Substitutions in a nanobody against an Aequorivita acyl carrier protein

The surface covered by this nanobody was a mostly helical face of an acyl carrier protein from Aequorivita, with a few loop residues alongside. Like much of that protein, it mixed charged, polar and hydrophobic side chains.

Target sequence: MEKEEIFKLIMSISTEVLPELEGKDIPITDSLKDWGANSIDRAEIVLMTLESLSLNIPMVEVTTTRTIEELVDILHARL

Starting nanobody (VHH): EVQLVESGGGLVQPGGSLRLSCTTSTSLFMFYIVGWYRQAPGKQRELVASINAVGNPNYADSMKGRFTISRDNARNTVFLEMNNLTTEDTAVYYCNAIRLKRFSGYEEYWGQGTQVTVSS

Folding the sequences together gives this model.
């Protein structure tokens, strides 16, 4: 699974959690926090993404990422 | 609304092969867990195979070695290749897709089914 596909997955899940993101062009270098995702939203997005990818990564390893790209890179390395 | 369209069913002789296709209109299909189920007359619907978003398959124990599930995300299509068919494989085959939702929820979609008949 390519990094671009992982990014699209994260954005699809982010829009499910925060419907107001629908149609927004969010750069991969941005943080979901800066787009209105609180800590509960971000944890849910990560958990749903891990479940969709069938990954077992400790939450501490993924919740410390700031940008979407950092999250994508960690997930890609584990696939 | 997600619509799933099955194709590839038909009449085949014992020992034959068929390839079923499940196609949808949504480009987000690559993120769904997709499965094939079957229901023979008078029986309950049973899982045949499923495939997750990263392409990892899961097969019912009775189907291992004869059936292969795969996905082509560029075409929004999931395939079921069925080999060494017997009359016991005669059933309506259904495509199923699951999209994960918030709070451990999910949405589930079913196709209309395609008939597979294995007969001499």
């Amino acid at each position: 699974m390519e990094k671009e596909e992982i990014f699209k997955l994260i954005m699809s899940i982010s829009t499910e959690v925060l419907p107001e993101l629908e149609g927004k062009d969010i750069p991969i270098t941005d943080s979901l926090k800066d787009w209105g995702a609180n800590s509960i939203d971000r944890a849910e997005i990560v958990l749903m993404t891990l479940e969709s990818l069938s990954l077992n990564i400790p939450m501490v390893e993924v919740t410390t990422t700031r940008t979407i790209e950092e999250l994508v890179d960690i997930l890609h390395a584990r696939l | 609304e997600v619509q799933l369209v099955e194709s590839g069913g038909g009449l085949v002789q014992p020992g034959g092969s068929l390839r079923l296709s499940c196609t949808t209109s949504t480009s987000l299909f690559m993120f769904y867990i997709v499965g094939w189920y079957r229901q023979a007359p008078g029986k309950q619907r049973e899982l045949v195979a499923s495939i997750n978003a990263v392409g990892n398959p899961n097969y019912a124990d009775s189907m291992k070695g004869r059936f292969t599930i795969s996905r082509d995300n560029a075409r929004n299509t999931v395939f079921l290749e069925m080999n060494n068919l017997t009359t016991e494989d005669t059933a309506v085959y259904y495509c199923n897709a699951i999209r994960l939702k918030r709070f451990s929820g999910y949405e589930e979609y079913w196709g209309q089914g395609t008939q597979v008949t294995v007969s001499s």

Every structure, and every gain, loss or lack of change reported here, was computed rather than measured. Numbering runs sequentially along each chain and follows no antibody scheme. All substitutions were in the nanobody, and each mutant was compared with the parent, the best design up to that point.

The first mutant, F103G, removed an aromatic side chain from CDR3. The starting design had no reliable placement on the target, so none of its residues had contacts that could be assigned. Predicted affinity after F103G was reduced. The mutant could not be placed either, leaving no structural explanation.

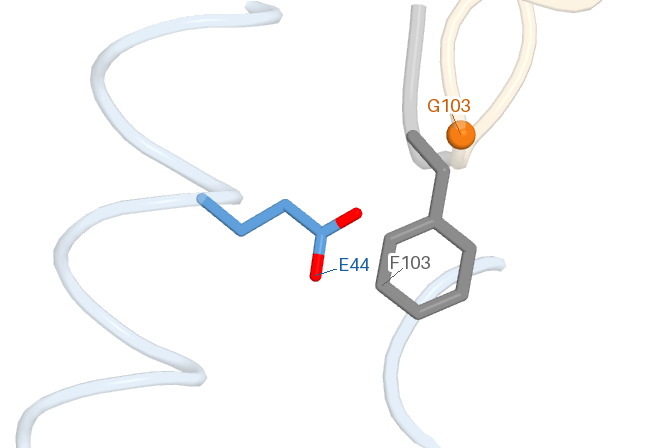
F103G near target E44, with the old side chain in gray, the new one in orange and target residues in blue. In every panel, a dashed line is a polar contact in that particular model; the discussion ignores those that don't recur across predictions.

L28F in CDR1 was combined with L100I, K101L and F103Y in CDR3, all at positions without known contacts. This variant showed reduced binding in the model. Enlarging a hydrophobic residue in CDR1 and removing a charge from CDR3 produced no definite binding mode.

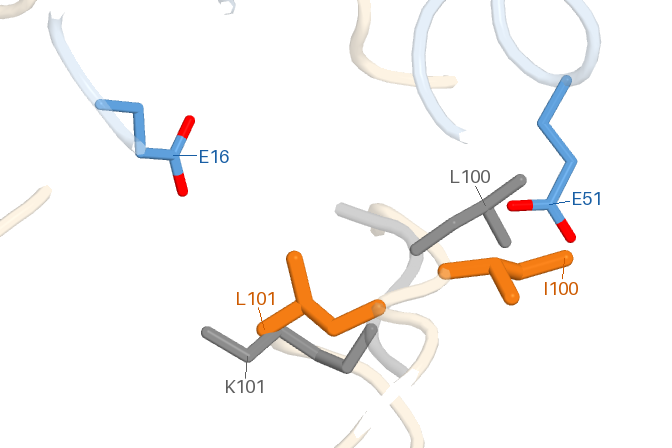
L100I and K101L with target E16 and E51, the parent overlaid on the mutant's pose.

The next mutant carried A53L in CDR2 and R99F and F103Y in CDR3, again with no established contacts to lose. The target was predicted to find it a looser partner. It offered more nonpolar surface and less positive charge, but its position remained uncertain.

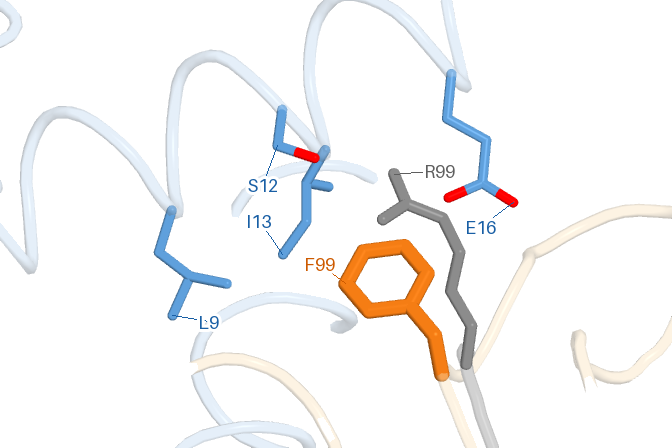
R99F with target L9, S12, I13 and E16.

V34M lengthened a CDR1 side chain, while K101L and F103G removed a charge and a ring from CDR3. None of the old residues had a known partner. Together the substitutions were expected to make the nanobody bind worse, and no dependable interface emerged to show why.

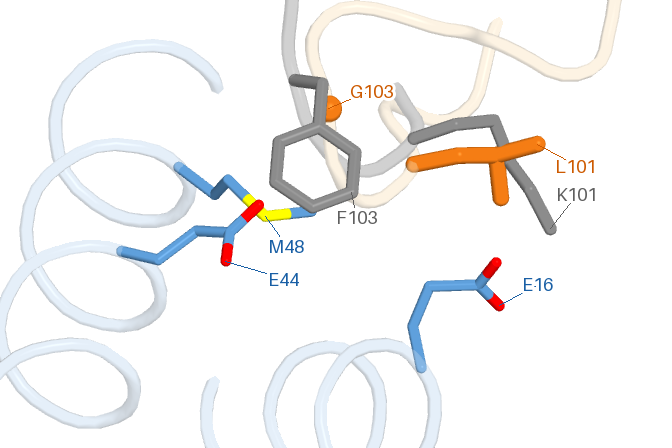
K101L and F103G with target E16, E44 and M48.

F31L, N52D, A53V and L100V altered unplaced residues in all three CDRs. Computed affinity after these substitutions was reduced. The reshaped hydrophobic side chains and added carboxylate left the complex unresolved, so no single change could be blamed.

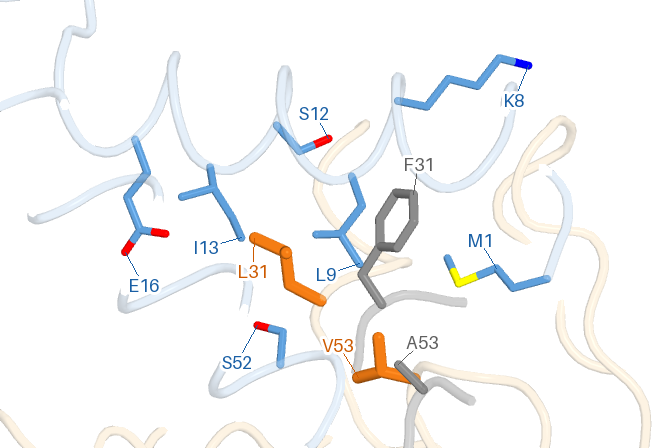
F31L and A53V with target M1, K8, L9, S12, I13, E16 and S52.

F31M, A53K, L100F and F103N also spanned the three loops, replacing nonpolar residues whose contacts were unknown. The variant showed weaker predicted binding. A new lysine might have suited an acidic target, but this combination found no settled position.

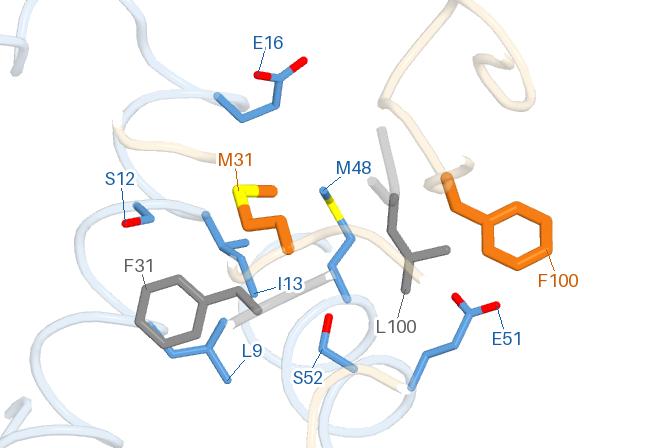
F31M and L100F with target L9, S12, I13, E16, M48, E51 and S52.

M30F in CDR1 came with L100I and R102N in CDR3, where the parent had no assignable contacts. With these engineered in, the nanobody was modelled as a looser partner. Losing an arginine could be costly against so many carboxylates, though there was no trustworthy pose to confirm it.

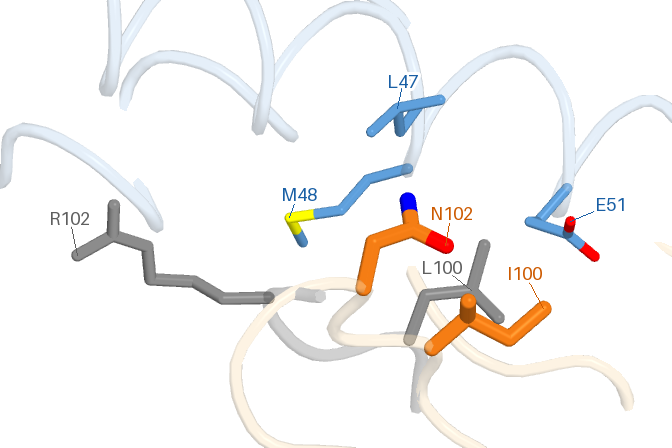
R102N and L100I with target L47, M48 and E51, the parent overlaid on the mutant's pose.

M30R, V54Y, K101D and R102Y put a positive charge in CDR1, a ring in CDR2, and an acid and a ring in place of adjacent basic residues in CDR3. The old residues had no defined partners. The set was predicted to make the nanobody bind worse. A more acidic CDR3 may have been unwelcome, but the placement was again too uncertain to say.

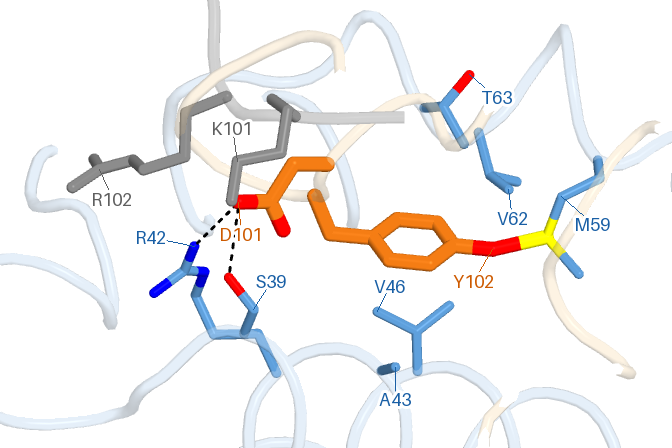
R102Y and K101D with target S39, R42, A43, V46, M59, V62 and T63, the parent overlaid on the mutant's pose.

K101L, F103G and S104G changed a short stretch of CDR3 with no known contacts. Predicted affinity was reduced. The glycines probably made the loop more flexible, and it gained no clear hold on the target. The starting design remained the parent.

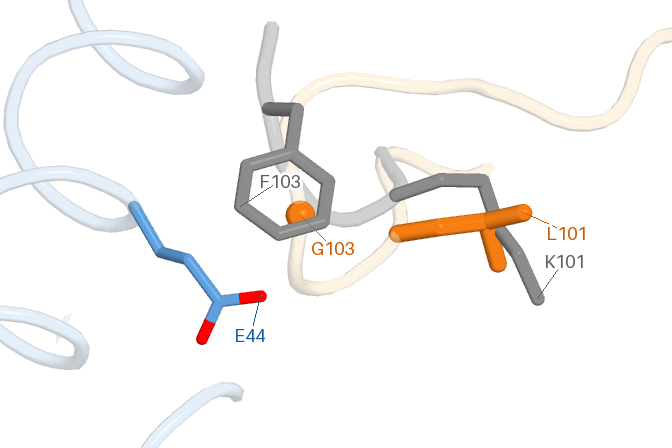
K101L and F103G with target E44, the parent overlaid on the mutant's pose.

Y32K in CDR1, P57A in CDR2 and K101L in CDR3 replaced another group of residues without assigned contacts. This variant showed greatly improved binding in the model and became the parent. It had a well-defined pose, in which K32 lay against target E51 and formed a salt bridge with it, and L101 packed on target E16, presumably along the nonpolar part of that side chain. A57 made no lasting contact, although removing a proline may have relaxed CDR2.

The new charge pair was a plausible anchor, but the credit could not be divided among the three substitutions. K101L had already appeared in several unsuccessful mutants, which suggested that it needed the right companions if it helped at all.

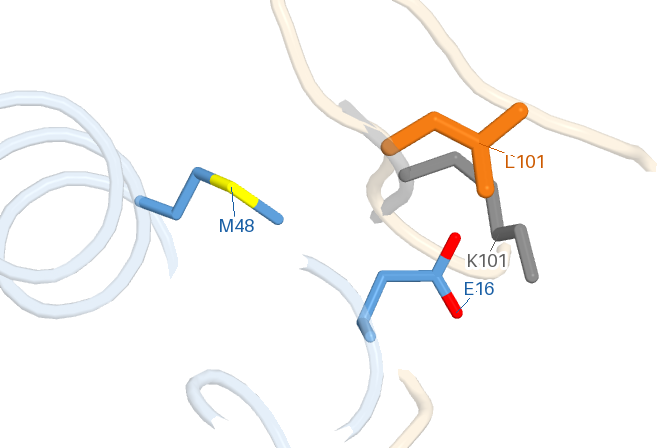
K101L with target E16 and M48.

F29T, A53L and L101E were made on this parent. F29 in CDR1 had rested on target M1, E5, K8 and L9, A53 had only grazed target M1 and S52, and L101 had packed on target E16. The target was predicted to find the mutant a far looser partner, and the parent was kept. The defined pose was lost. Threonine probably could not cover the area that the phenyl ring had, and E101 would have put a negative charge beside E16. The bulkier L53 may also have contributed.

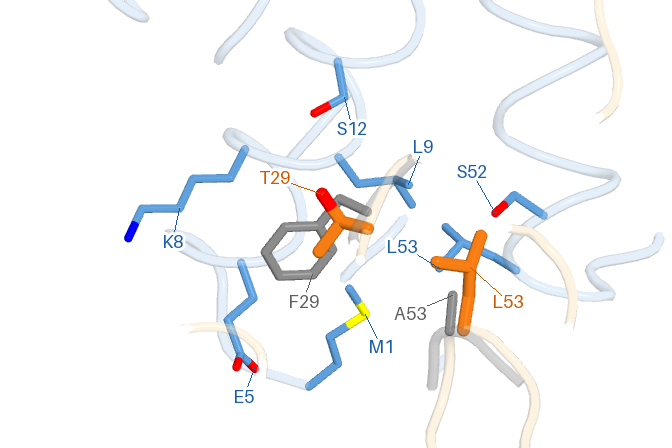
F29T and A53L with target M1, E5, K8, L9, S12, S52 and L53, the mutant overlaid on the parent's pose.

F103G was then tried alone again, now on a parent whose F103 packed on target E44 and hydrogen-bonded to it through the backbone. The substitution was computed to make the nanobody bind about the same, and it was not carried forward. G103 lost the packing but kept the hydrogen bond. In this pose the ring seemed to add little, although the same substitution had been unfavorable in the starting design.

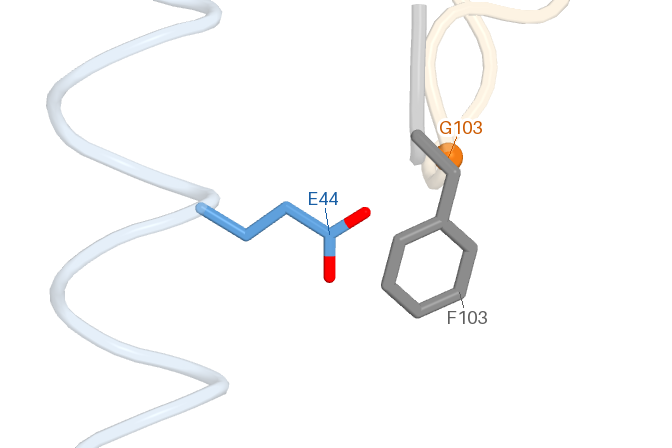
F103G with target E44.

A53V added a pair of methyl groups to the CDR2 alanine that lightly brushed target M1 and S52. Predicted affinity after A53V was improved, and the mutant became the parent. V53 packed on target L9, S52 and L53, and the nanobody's neighboring V54 gained contact with target M1. This gain belonged to a single substitution, and the likely reason was that valine filled a small hydrophobic space that alanine had left open. A53V had not rescued an earlier combination on the starting design, so its benefit seemed to depend on context.

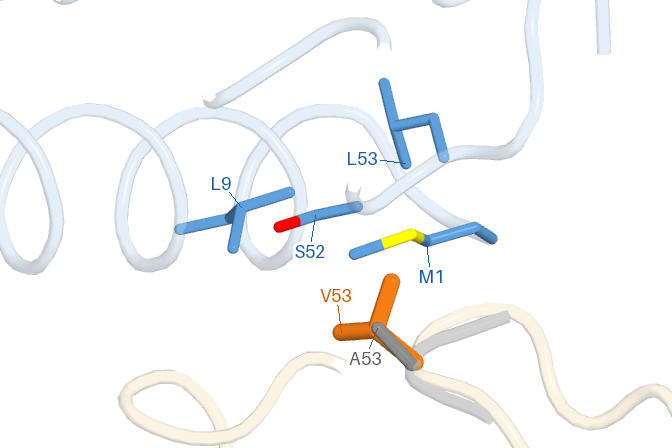
A53V with target M1, L9, S52 and L53.

F29L, K32Y and L101H replaced the ring on target M1, E5, K8 and L9, the lysine paired with target E51, and the leucine on target E16. The variant showed greatly reduced predicted binding and was dropped. It could no longer be placed reliably. Restoring tyrosine at position 32 removed the charge needed for the salt bridge, and leucine offered less flat surface than F29. Either could have explained the loss, as could the more polar H101.

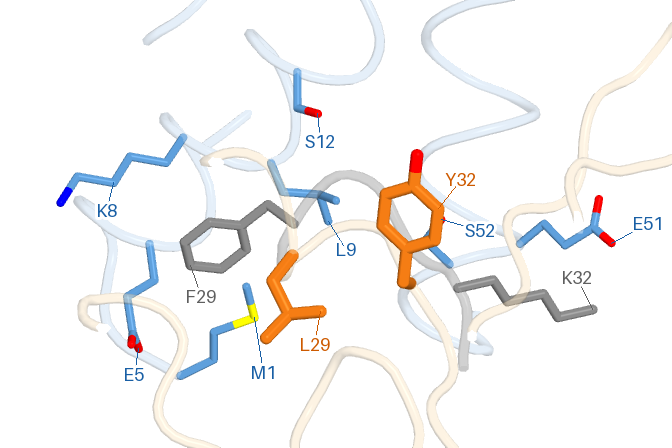
F29L and K32Y with target M1, E5, K8, L9, S12, E51 and S52, the mutant overlaid on the parent's pose.

M30T, L100T and L101R made three hydrophobic positions polar. M30 had been in slight contact with target S12, L100 had packed on target M48 and E51, and L101 on target E16. The mutant was modelled as a far looser partner and was not kept. T30 still only skimmed S12. T100 left M48, lying on E51 and S52 and hydrogen-bonding to S52, while R101 added a salt bridge with E16. Nanobody Y106 reached E51, but K32 lost its packing there and V53 came off target L9. The new polar bonds apparently did not repay the lost packing, perhaps because exposed polar groups are already well satisfied by water.

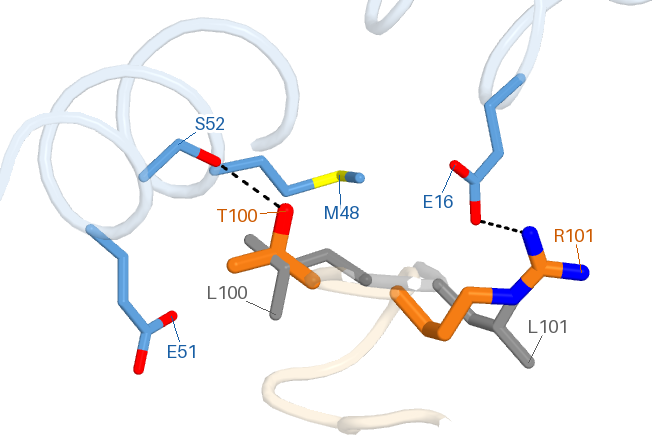
L100T and L101R with target E16, M48, E51 and S52.

M30D and V34M in CDR1 were combined with I98T and R99K in CDR3. M30 had grazed target S12, R99 had formed a salt bridge with target E16, and V34 and I98 had no persistent contact. The set was predicted to make the nanobody bind better, and all four substitutions entered the parent. D30 hydrogen-bonded to S12, the backbone of F29 gained a hydrogen bond to the same serine, and K99 kept the salt bridge. Firmer attachment of CDR1 at S12 was the most visible explanation. M34 and T98 stayed off the target, but indirect effects on loop shape could not be excluded.

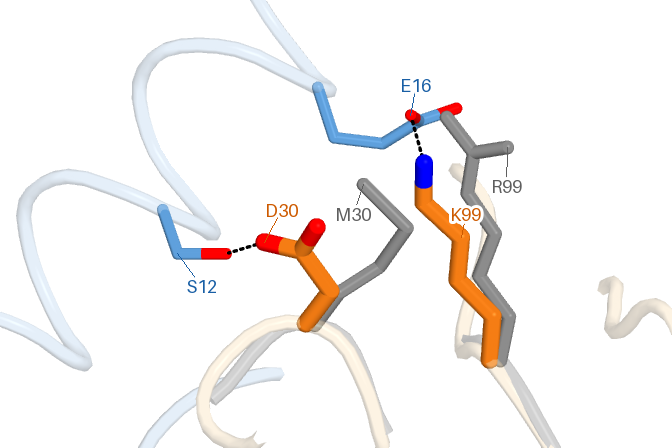
R99K and M30D with target S12 and E16.

L100V shortened the CDR3 leucine that lay on target M48 and E51. Computed affinity after L100V was reduced, so leucine stayed. V100 touched the same residues, and there was new packing of K32 on target S52 and R102 on M48. However, F29 lost its backbone bond to target S12, and V53 lost target L9 and S52. The shorter side chain seemed to shift how the nanobody sat, at a cost to the other loops.

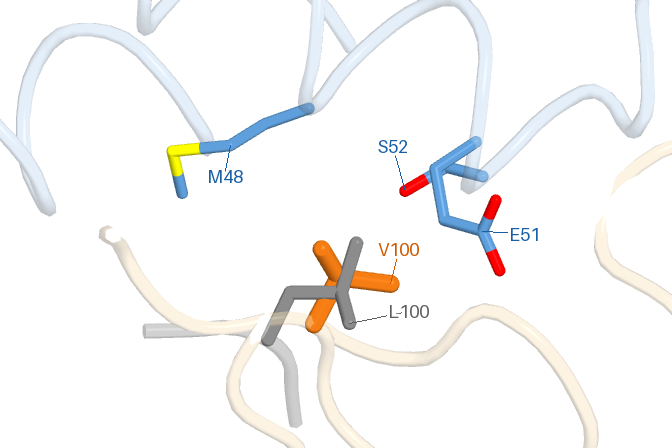
L100V with target M48, E51 and S52.

D30S, V54L and L101F each kept the broad character of a contact residue. D30 had hydrogen-bonded to target S12, V54 had packed on target M1, L53 and L79, and L101 on target E16. The variant showed reduced binding in the model and was set aside. Each new residue kept its predecessor's partners, yet the F29 backbone bond to S12 and the V53 contact with target L9 disappeared. The larger side chains may have eased the nanobody away from that helix, or serine may have held CDR1 less firmly.

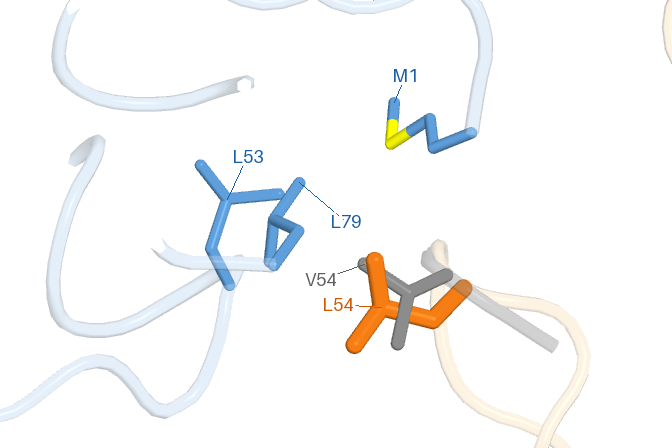
V54L with target M1, L53 and L79.

K32I, V53M and L101K replaced the lysine bridging to target E51, the valine on target L9, S52 and L53, and the leucine on target E16. The target was predicted to find this mutant a far looser partner, and the parent stood. I32 packed on E51 and S52 but could form no salt bridge, and M53 touched target M1, L9 and S52 while giving up L53. K101 bridged to E16, R102 also packed there, and Y106 hydrogen-bonded to E51. Meanwhile F29 lost L9 and its bond to S12, and V54 lost M1. Extra CDR3 contacts again seemed a poor exchange for a disturbed CDR1 and CDR2.

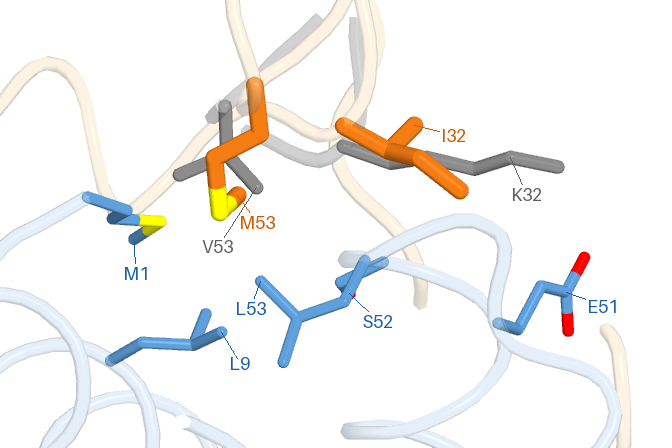
V53M and K32I with target M1, L9, E51, S52 and L53.

The best design overall carried M30D, Y32K, V34M, A53V, P57A, I98T, R99K and K101L. It had a confidently modelled interface and was predicted to bind far better than the start.

Final nanobody: EVQLVESGGGLVQPGGSLRLSCTTSTSLFDFKIMGWYRQAPGKQRELVASINVVGNANYADSMKGRFTISRDNARNTVFLEMNNLTTEDTAVYYCNATKLLRFSGYEEYWGQGTQVTVSS

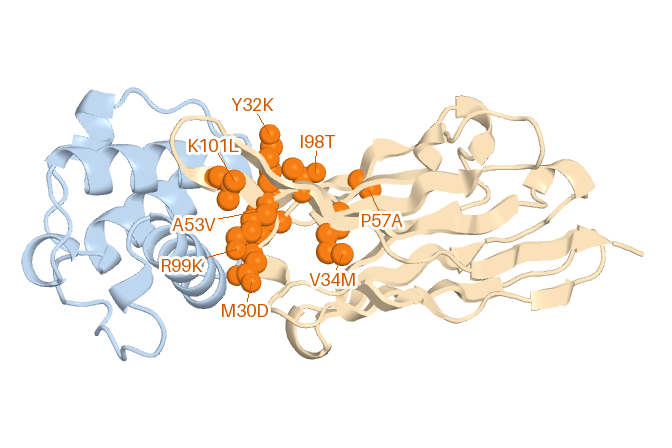
The final complex, with the target in pale blue, the nanobody in pale orange and side chains that differ from the start as orange spheres.

Against this target, the predictions favored close packing on the hydrophobic residues, with positive charges meeting the nearby acids. Nanobody F29 supplied a ring over target M1, E5, K8 and L9, and compact valines at positions 53 and 54 covered target M1, L9, S52, L53 and L79. Position 100 preferred leucine to the shorter valine on target M48 and E51. Among the polar contacts, K32 paired with target E51, K99 with target E16, and R102 with target D41 and E44, while also packing on target V17. D30 and the F29 backbone bonded to target S12, and framework N73 to target E5. Position 103 appeared to need mainly its backbone bond to target E44.

The predictions disfavored mutants that replaced F29, removed the charge at position 32, shortened L100 or enlarged the CDR2 valines. Leucine remained the choice at position 101, where even a lysine or arginine bridging to target E16 came with large losses. Apart from L100V, these warnings rested on combined substitutions. The recurring pattern was that new contacts did not make up for losing the fit against target L9 and S12.